Nanobody design against a Coniochaeta AA1-like domain

The target was the AA1-like domain-containing protein of Coniochaeta sp. 2T2.1: MHFLTITTTAALLAVLASAAPAPTAKRVAQRTPPQVTLTYTGAADTFFAVSVYADGQPYTIEDNLSVTYVSSNAPAGVTCTSTGIDGSVTVNYGPQEFVPIGPPQTQVEVTCSSY

The starting binder was a 122-residue nanobody: QVQLQESGGGLVQAGGSLRLSCAVSGSVSGISYMGWYRQAPGKQREFVASIKKTGTTLYRDSVKGRFTISRDNAKNTVYLQMNSLKPEDTAVYYCNAAEGSGGWNIVKPSYWGQGTQVTVSS

The site combined target strand residues, including Val50 to Tyr53, with loops carrying Gln57 to Asn64, Ile85 and Asp86. The nanobody met it with all three binding loops (CDR1 to CDR3) and part of its framework. Numbering is sequential along each chain and follows no antibody scheme. All structures and binding effects here are model predictions, and experiments might show something different. Each trial modified the best design so far, called the parent sequence.

Trial 1 made Tyr33→Arg in CDR1, where the tyrosine rested against target Thr60 and Glu62. Predicted binding was greatly improved, and the variant became the parent sequence. Arginine kept touching Glu62 and hydrogen-bonded to its backbone and to target Asn64, while binder Ala98 gained contact with Thr60. This polar patch seemed to favor hydrogen bonding over aromatic packing.

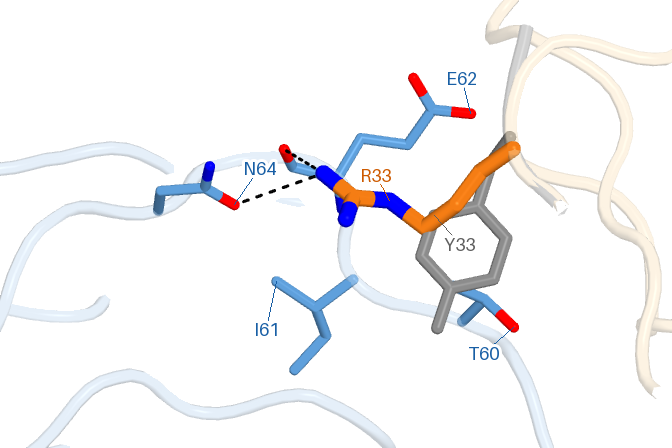
Tyr33→Arg beside target Thr60, Ile61, Glu62 and Asn64, with the old side chain gray, the new one orange and target residues blue. Dashes in these pictures mark polar contacts in a single prediction; the text follows the consensus of the predictions, so the two can differ.

Trial 2 made Leu58→Phe in CDR2, where the leucine lay against target Asn64 and Ile85. The variant was predicted to bind much worse and was dropped. It had no reliable docked position, possibly because a rigid ring could not settle where leucine had fitted.

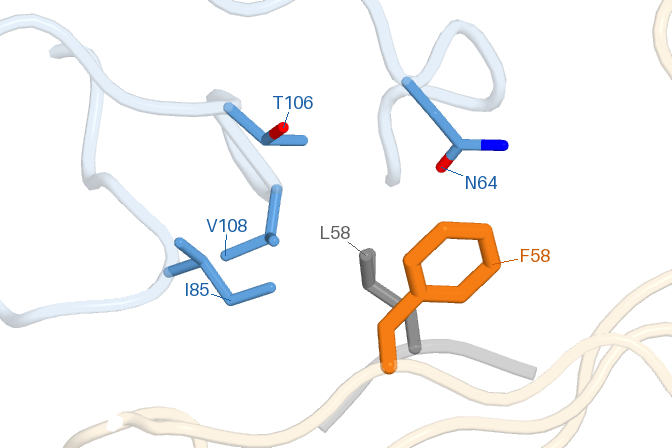
Leu58→Phe near target Asn64, Ile85, Thr106 and Val108.

Trial 3 made Leu58→Thr, at the same contact with target Asn64 and Ile85. Introducing threonine sharply lowered predicted binding, so leucine stayed. The complex was again poorly defined. Threonine may have been too short to cover Ile85.

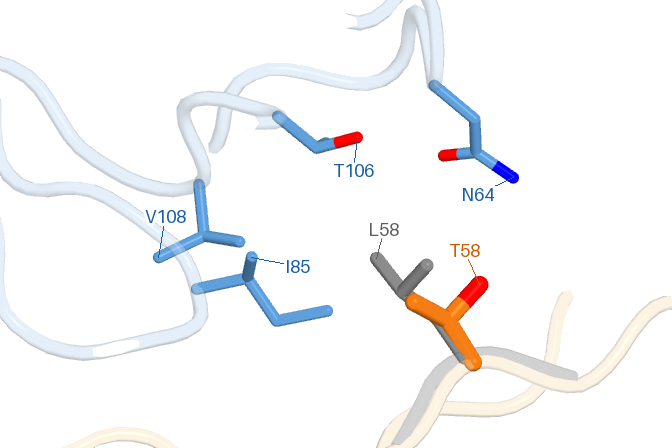
Leu58→Thr laid onto the parent's pose, near target Asn64, Ile85, Thr106 and Val108.

Trial 4 made Leu58→Glu, putting an acid in place of the leucine beside target Asn64 and Ile85. The result was a far worse predicted binder, which was discarded. No trustworthy arrangement emerged. A carboxylate plausibly suited neither nonpolar Ile85 nor a site already carrying the acidic Glu62 and Asp86.

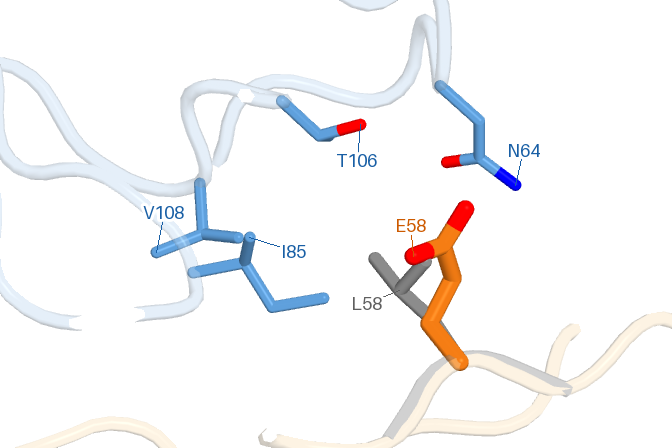
Leu58→Glu laid onto the parent's pose, near target Asn64, Ile85, Thr106 and Val108.

Trial 5 combined Glu99→Leu and Ser110→Leu in CDR3. Glu99 only grazed target Glu62, whereas Ser110 hydrogen-bonded to the backbone of target Pro58 through both its main chain and its side chain. Relative to the parent sequence, the pair was expected to bind much worse, and it was dropped. Its placement was uncertain. Losing the serine hydroxyl may have mattered, but neither substitution was tested alone.

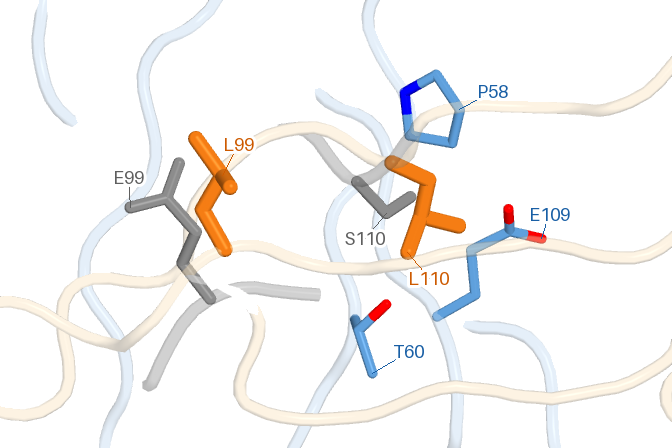
Ser110→Leu and Glu99→Leu, with target Pro58, Thr60 and Glu109.

Trial 6 combined Ser32→Arg in CDR1 with Ile106→Thr in CDR3. The serine hydrogen-bonded to target Glu62, and the isoleucine sat against target Gln35, Ser51 and Tyr53. The modelled interaction was weakened, and neither substitution was kept. Arg32 hardly reached Glu62. Thr106 still touched Ser51 and Tyr53 and hydrogen-bonded to Gln35, while binder Ser110 gained a bond to the backbone of target Thr60. The lost serine bond or the smaller nonpolar surface at 106 could each explain the decline.

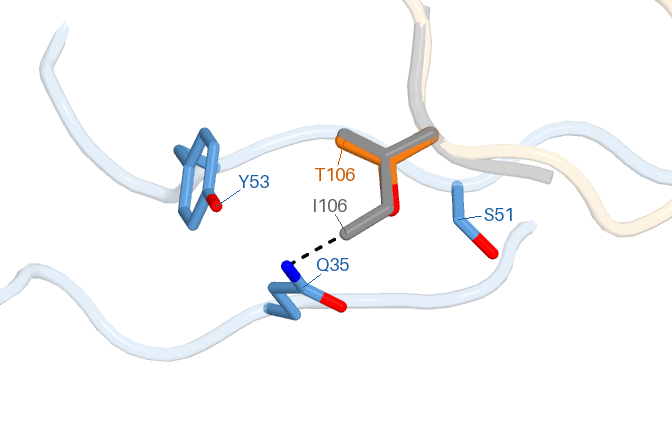
Ile106→Thr beside target Gln35, Ser51 and Tyr53.

Trial 7 made Arg33→Thr, replacing the arginine that hydrogen-bonded to target Asn64 and the Glu62 backbone. Predicted binding was greatly improved, and this became the parent sequence. Threonine gave up the Asn64 bond but sat against Glu62 and hydrogen-bonded to it. Positive charge was apparently unnecessary, and a compact donor may have held Glu62 with less loss of flexibility, though the contacts alone did not explain so large a gain.

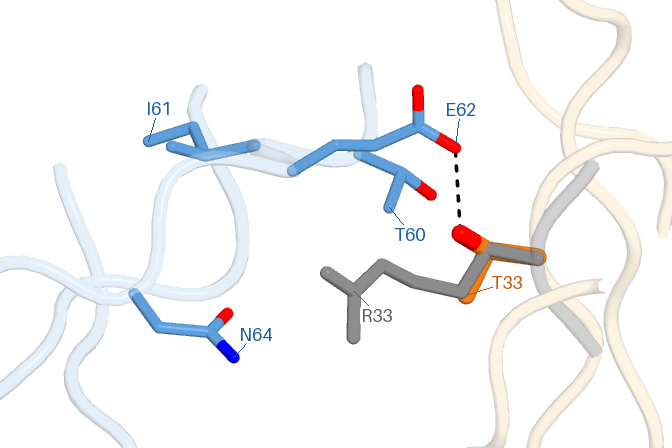
Arg33→Thr beside target Thr60, Ile61, Glu62 and Asn64.

Trial 8 repeated Leu58→Phe on the new parent sequence, whose leucine still touched target Asn64 and Ile85. The variant was predicted to bind far worse and was set aside. As before, it could not be placed reliably, suggesting that the ring fitted poorly with either neighbor at binder position 33.

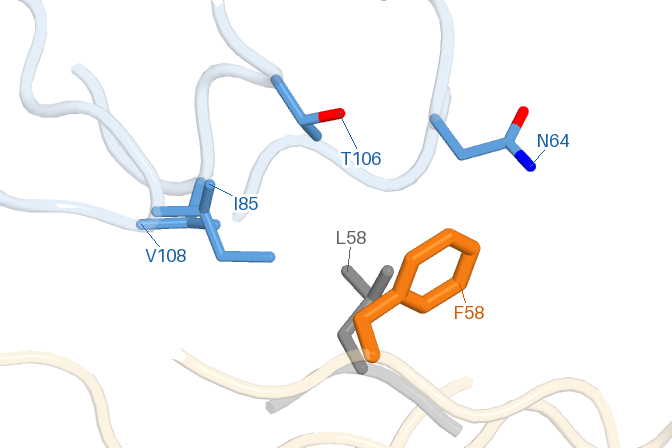
Leu58→Phe in the Thr33 background, near target Asn64, Ile85, Thr106 and Val108.

Trial 9 made Pro109→Arg in CDR3, where the proline nestled against target Gln57 and Tyr59. Introducing arginine lowered predicted binding severely, so proline stayed. Arginine found no lasting partner, and neighboring Ser110 lost its main-chain bond to target Pro58. Proline restricts backbone rotation and may have held this stretch in shape.

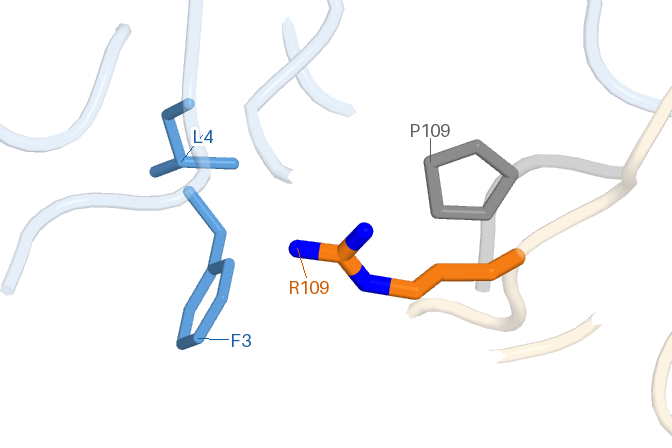
Pro109→Arg with the parent binder laid onto the new pose, showing target Phe3 and Leu4.

Trial 10 combined Asn105→Arg and Val107→Leu in CDR3. Both original residues made backbone hydrogen bonds with target Ser51, and the valine also touched target Tyr59. This gave a better predicted binder, which became the parent sequence. Arg105 had no persistent contact, while Leu107 kept the valine's interactions and also reached target Val50 and Val52. Fuller coverage of this hydrophobic patch was a plausible cause, though the leucine was not tested alone.

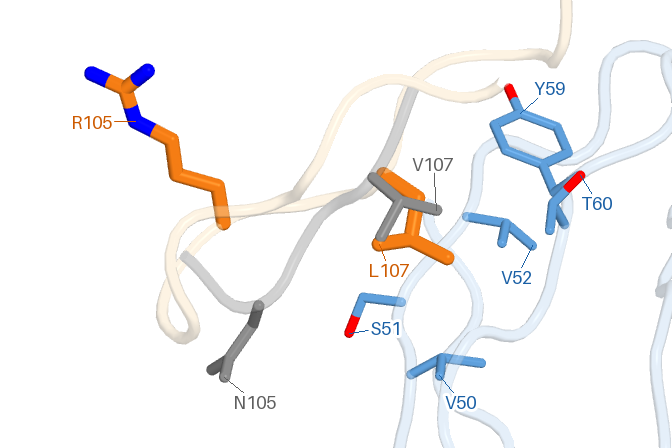
Val107→Leu and Asn105→Arg, with target Val50, Ser51, Val52, Tyr59 and Thr60.

Trial 11 combined Lys53→Ser and Thr54→Asp, at CDR2 positions with no regular target contact. Relative to the parent sequence, predicted binding was about the same, and the pair was not adopted. The new residues also stayed clear of the target, which probably explains why the shift in charge mattered little.

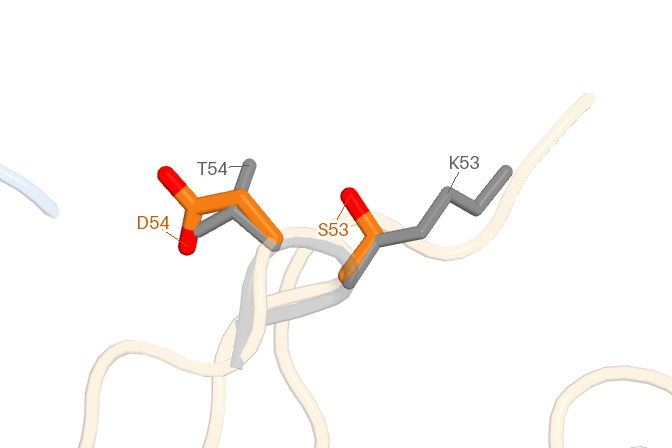
Lys53→Ser and Thr54→Asp, with no target residue close enough to draw.

Trial 12 combined Leu58→Tyr and Ser110→Arg. The leucine touched target Asn64 and Ile85, and the serine bonded to the backbone of target Pro58. The modelled interaction was greatly weakened, and the pair was dropped. No dependable complex formed. Either substitution could have been responsible, since one brought another ring to position 58 and the other replaced a small hydroxyl side chain with a long, charged one.

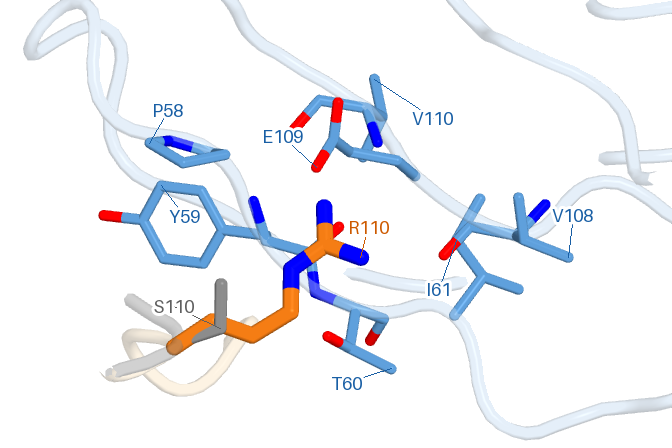
Ser110→Arg laid onto the parent's pose, with target Pro58 to Ile61 and Val108 to Val110.

Trial 13 made Lys53→Ser alone, at a position with no sustained target contact. Predicted binding was essentially unchanged, and lysine was retained. Serine found no partner either, consistent with this side chain lying outside the interface.

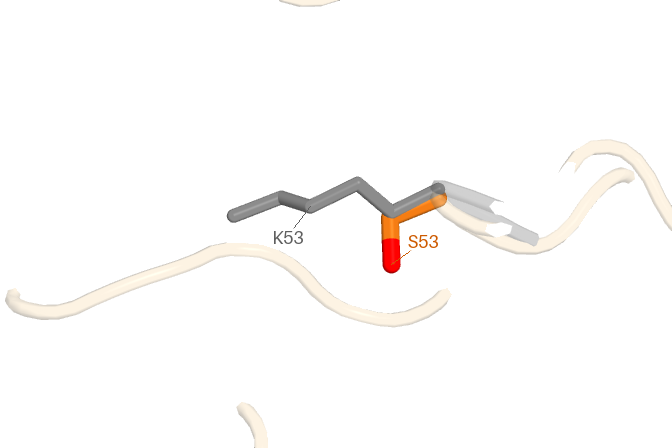
Lys53→Ser, with no target residue near enough to show.

Trial 14 made Ser32→Lys, replacing the CDR1 serine that hydrogen-bonded to target Glu62. The variant was predicted to bind worse and was dropped. Like the earlier arginine, lysine only brushed Glu62. A well-placed short hydroxyl seemed more useful here than an opposite charge on a long chain.

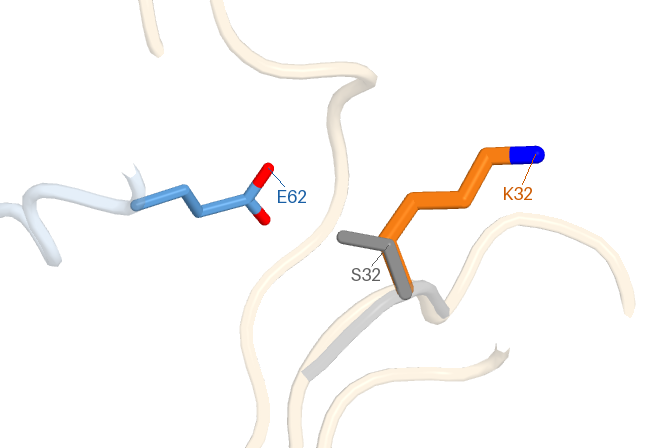
Ser32→Lys near target Glu62.

Trial 15 made Leu58→Arg, again at the contact with target Asn64 and Ile85. Introducing arginine left predicted binding roughly intact, and the parent sequence stood. Arginine lay against target Ile85 and Val108 and hydrogen-bonded to Asn64 and the Ile61 backbone. Its flexible carbon chain probably stood in for leucine while its tip reached polar partners, a combination that the rings, threonine and glutamate could not offer.

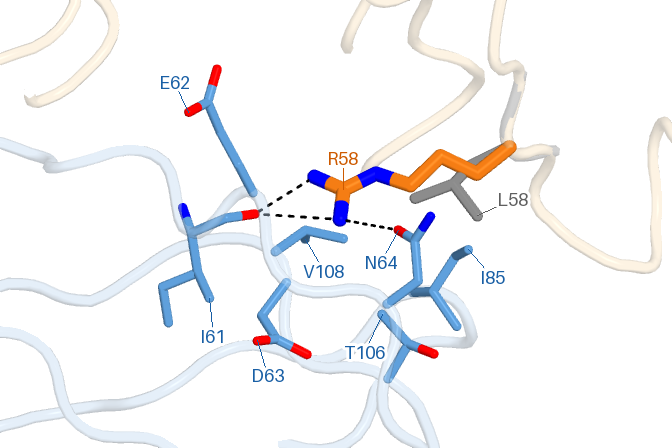
Leu58→Arg among target Ile61 to Asn64, Ile85, Thr106 and Val108.

Trial 16 made Pro109→Tyr, replacing the proline against target Gln57 and Tyr59. The result was a much worse predicted binder, which was discarded. Tyrosine touched both residues and hydrogen-bonded to Gln57, and binder Leu107 gained contact with target Ile61, but Ser110 lost a bond to the target's Pro58 backbone. Both proline replacements thus disturbed Ser110, suggesting that loop shape mattered more than added contacts.

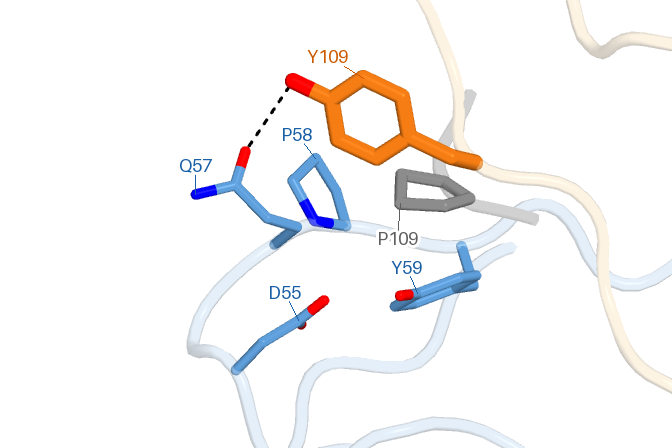
Pro109→Tyr beside target Asp55, Gln57, Pro58 and Tyr59.

Trial 17 made Arg105→Ser in CDR3, where the arginine had no stable target partner. Relative to the parent sequence, it was expected to bind about equally, and arginine stayed. Serine made no lasting contact either. This suggested that the gain in trial 10 did not need arginine and more likely came from Leu107.

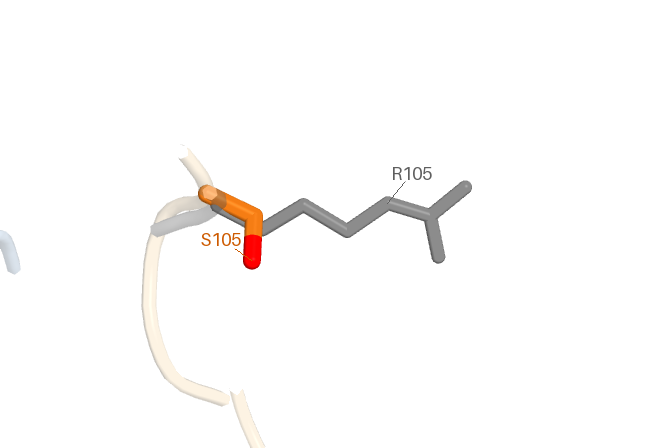
Arg105→Ser, with no target residue within drawing distance.

The best design was that of trial 10, carrying Tyr33→Thr, Asn105→Arg and Val107→Leu. It had a confidently modelled interface and was predicted to bind far better than the start: QVQLQESGGGLVQAGGSLRLSCAVSGSVSGISTMGWYRQAPGKQREFVASIKKTGTTLYRDSVKGRFTISRDNAKNTVYLQMNSLKPEDTAVYYCNAAEGSGGWRILKPSYWGQGTQVTVSS

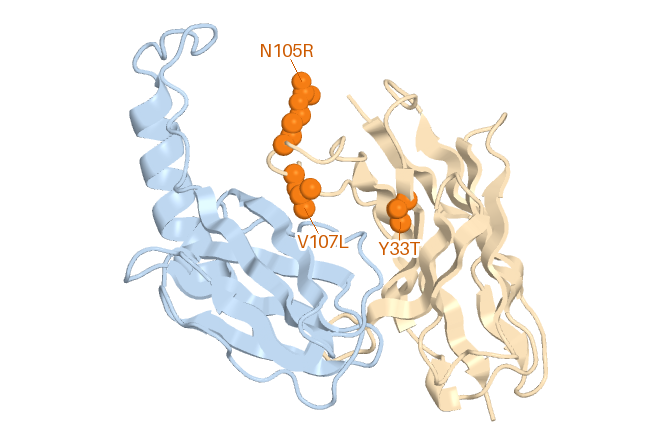
The final complex, with the target pale blue, the binder pale orange and the side chains that differ from the start as orange spheres.

Overall, the predictions favored small hydroxyl side chains at binder positions 32 and 33, both bonding to target Glu62. In CDR3 they favored Leu107 over the target's Val50, Val52 and Tyr59, and Pro109 beside Ser110, which held the target's Pro58 backbone. Ile106 and Ser110 appeared worth keeping, although they were changed only in pairs. Binder position 58 needed leucine or arginine, able to lie along target Ile85. Framework contacts persisted but went untested, including Arg45 with target Glu109, Phe47 with target Ile85 and Val108, and Trp112 with target Pro58.

Binder positions 53, 54 and 105 looked tolerant of change. The predictions argued against long basic side chains at 32, against rings, threonine or glutamate at 58, and against replacing Pro109, even with a residue that added a hydrogen bond.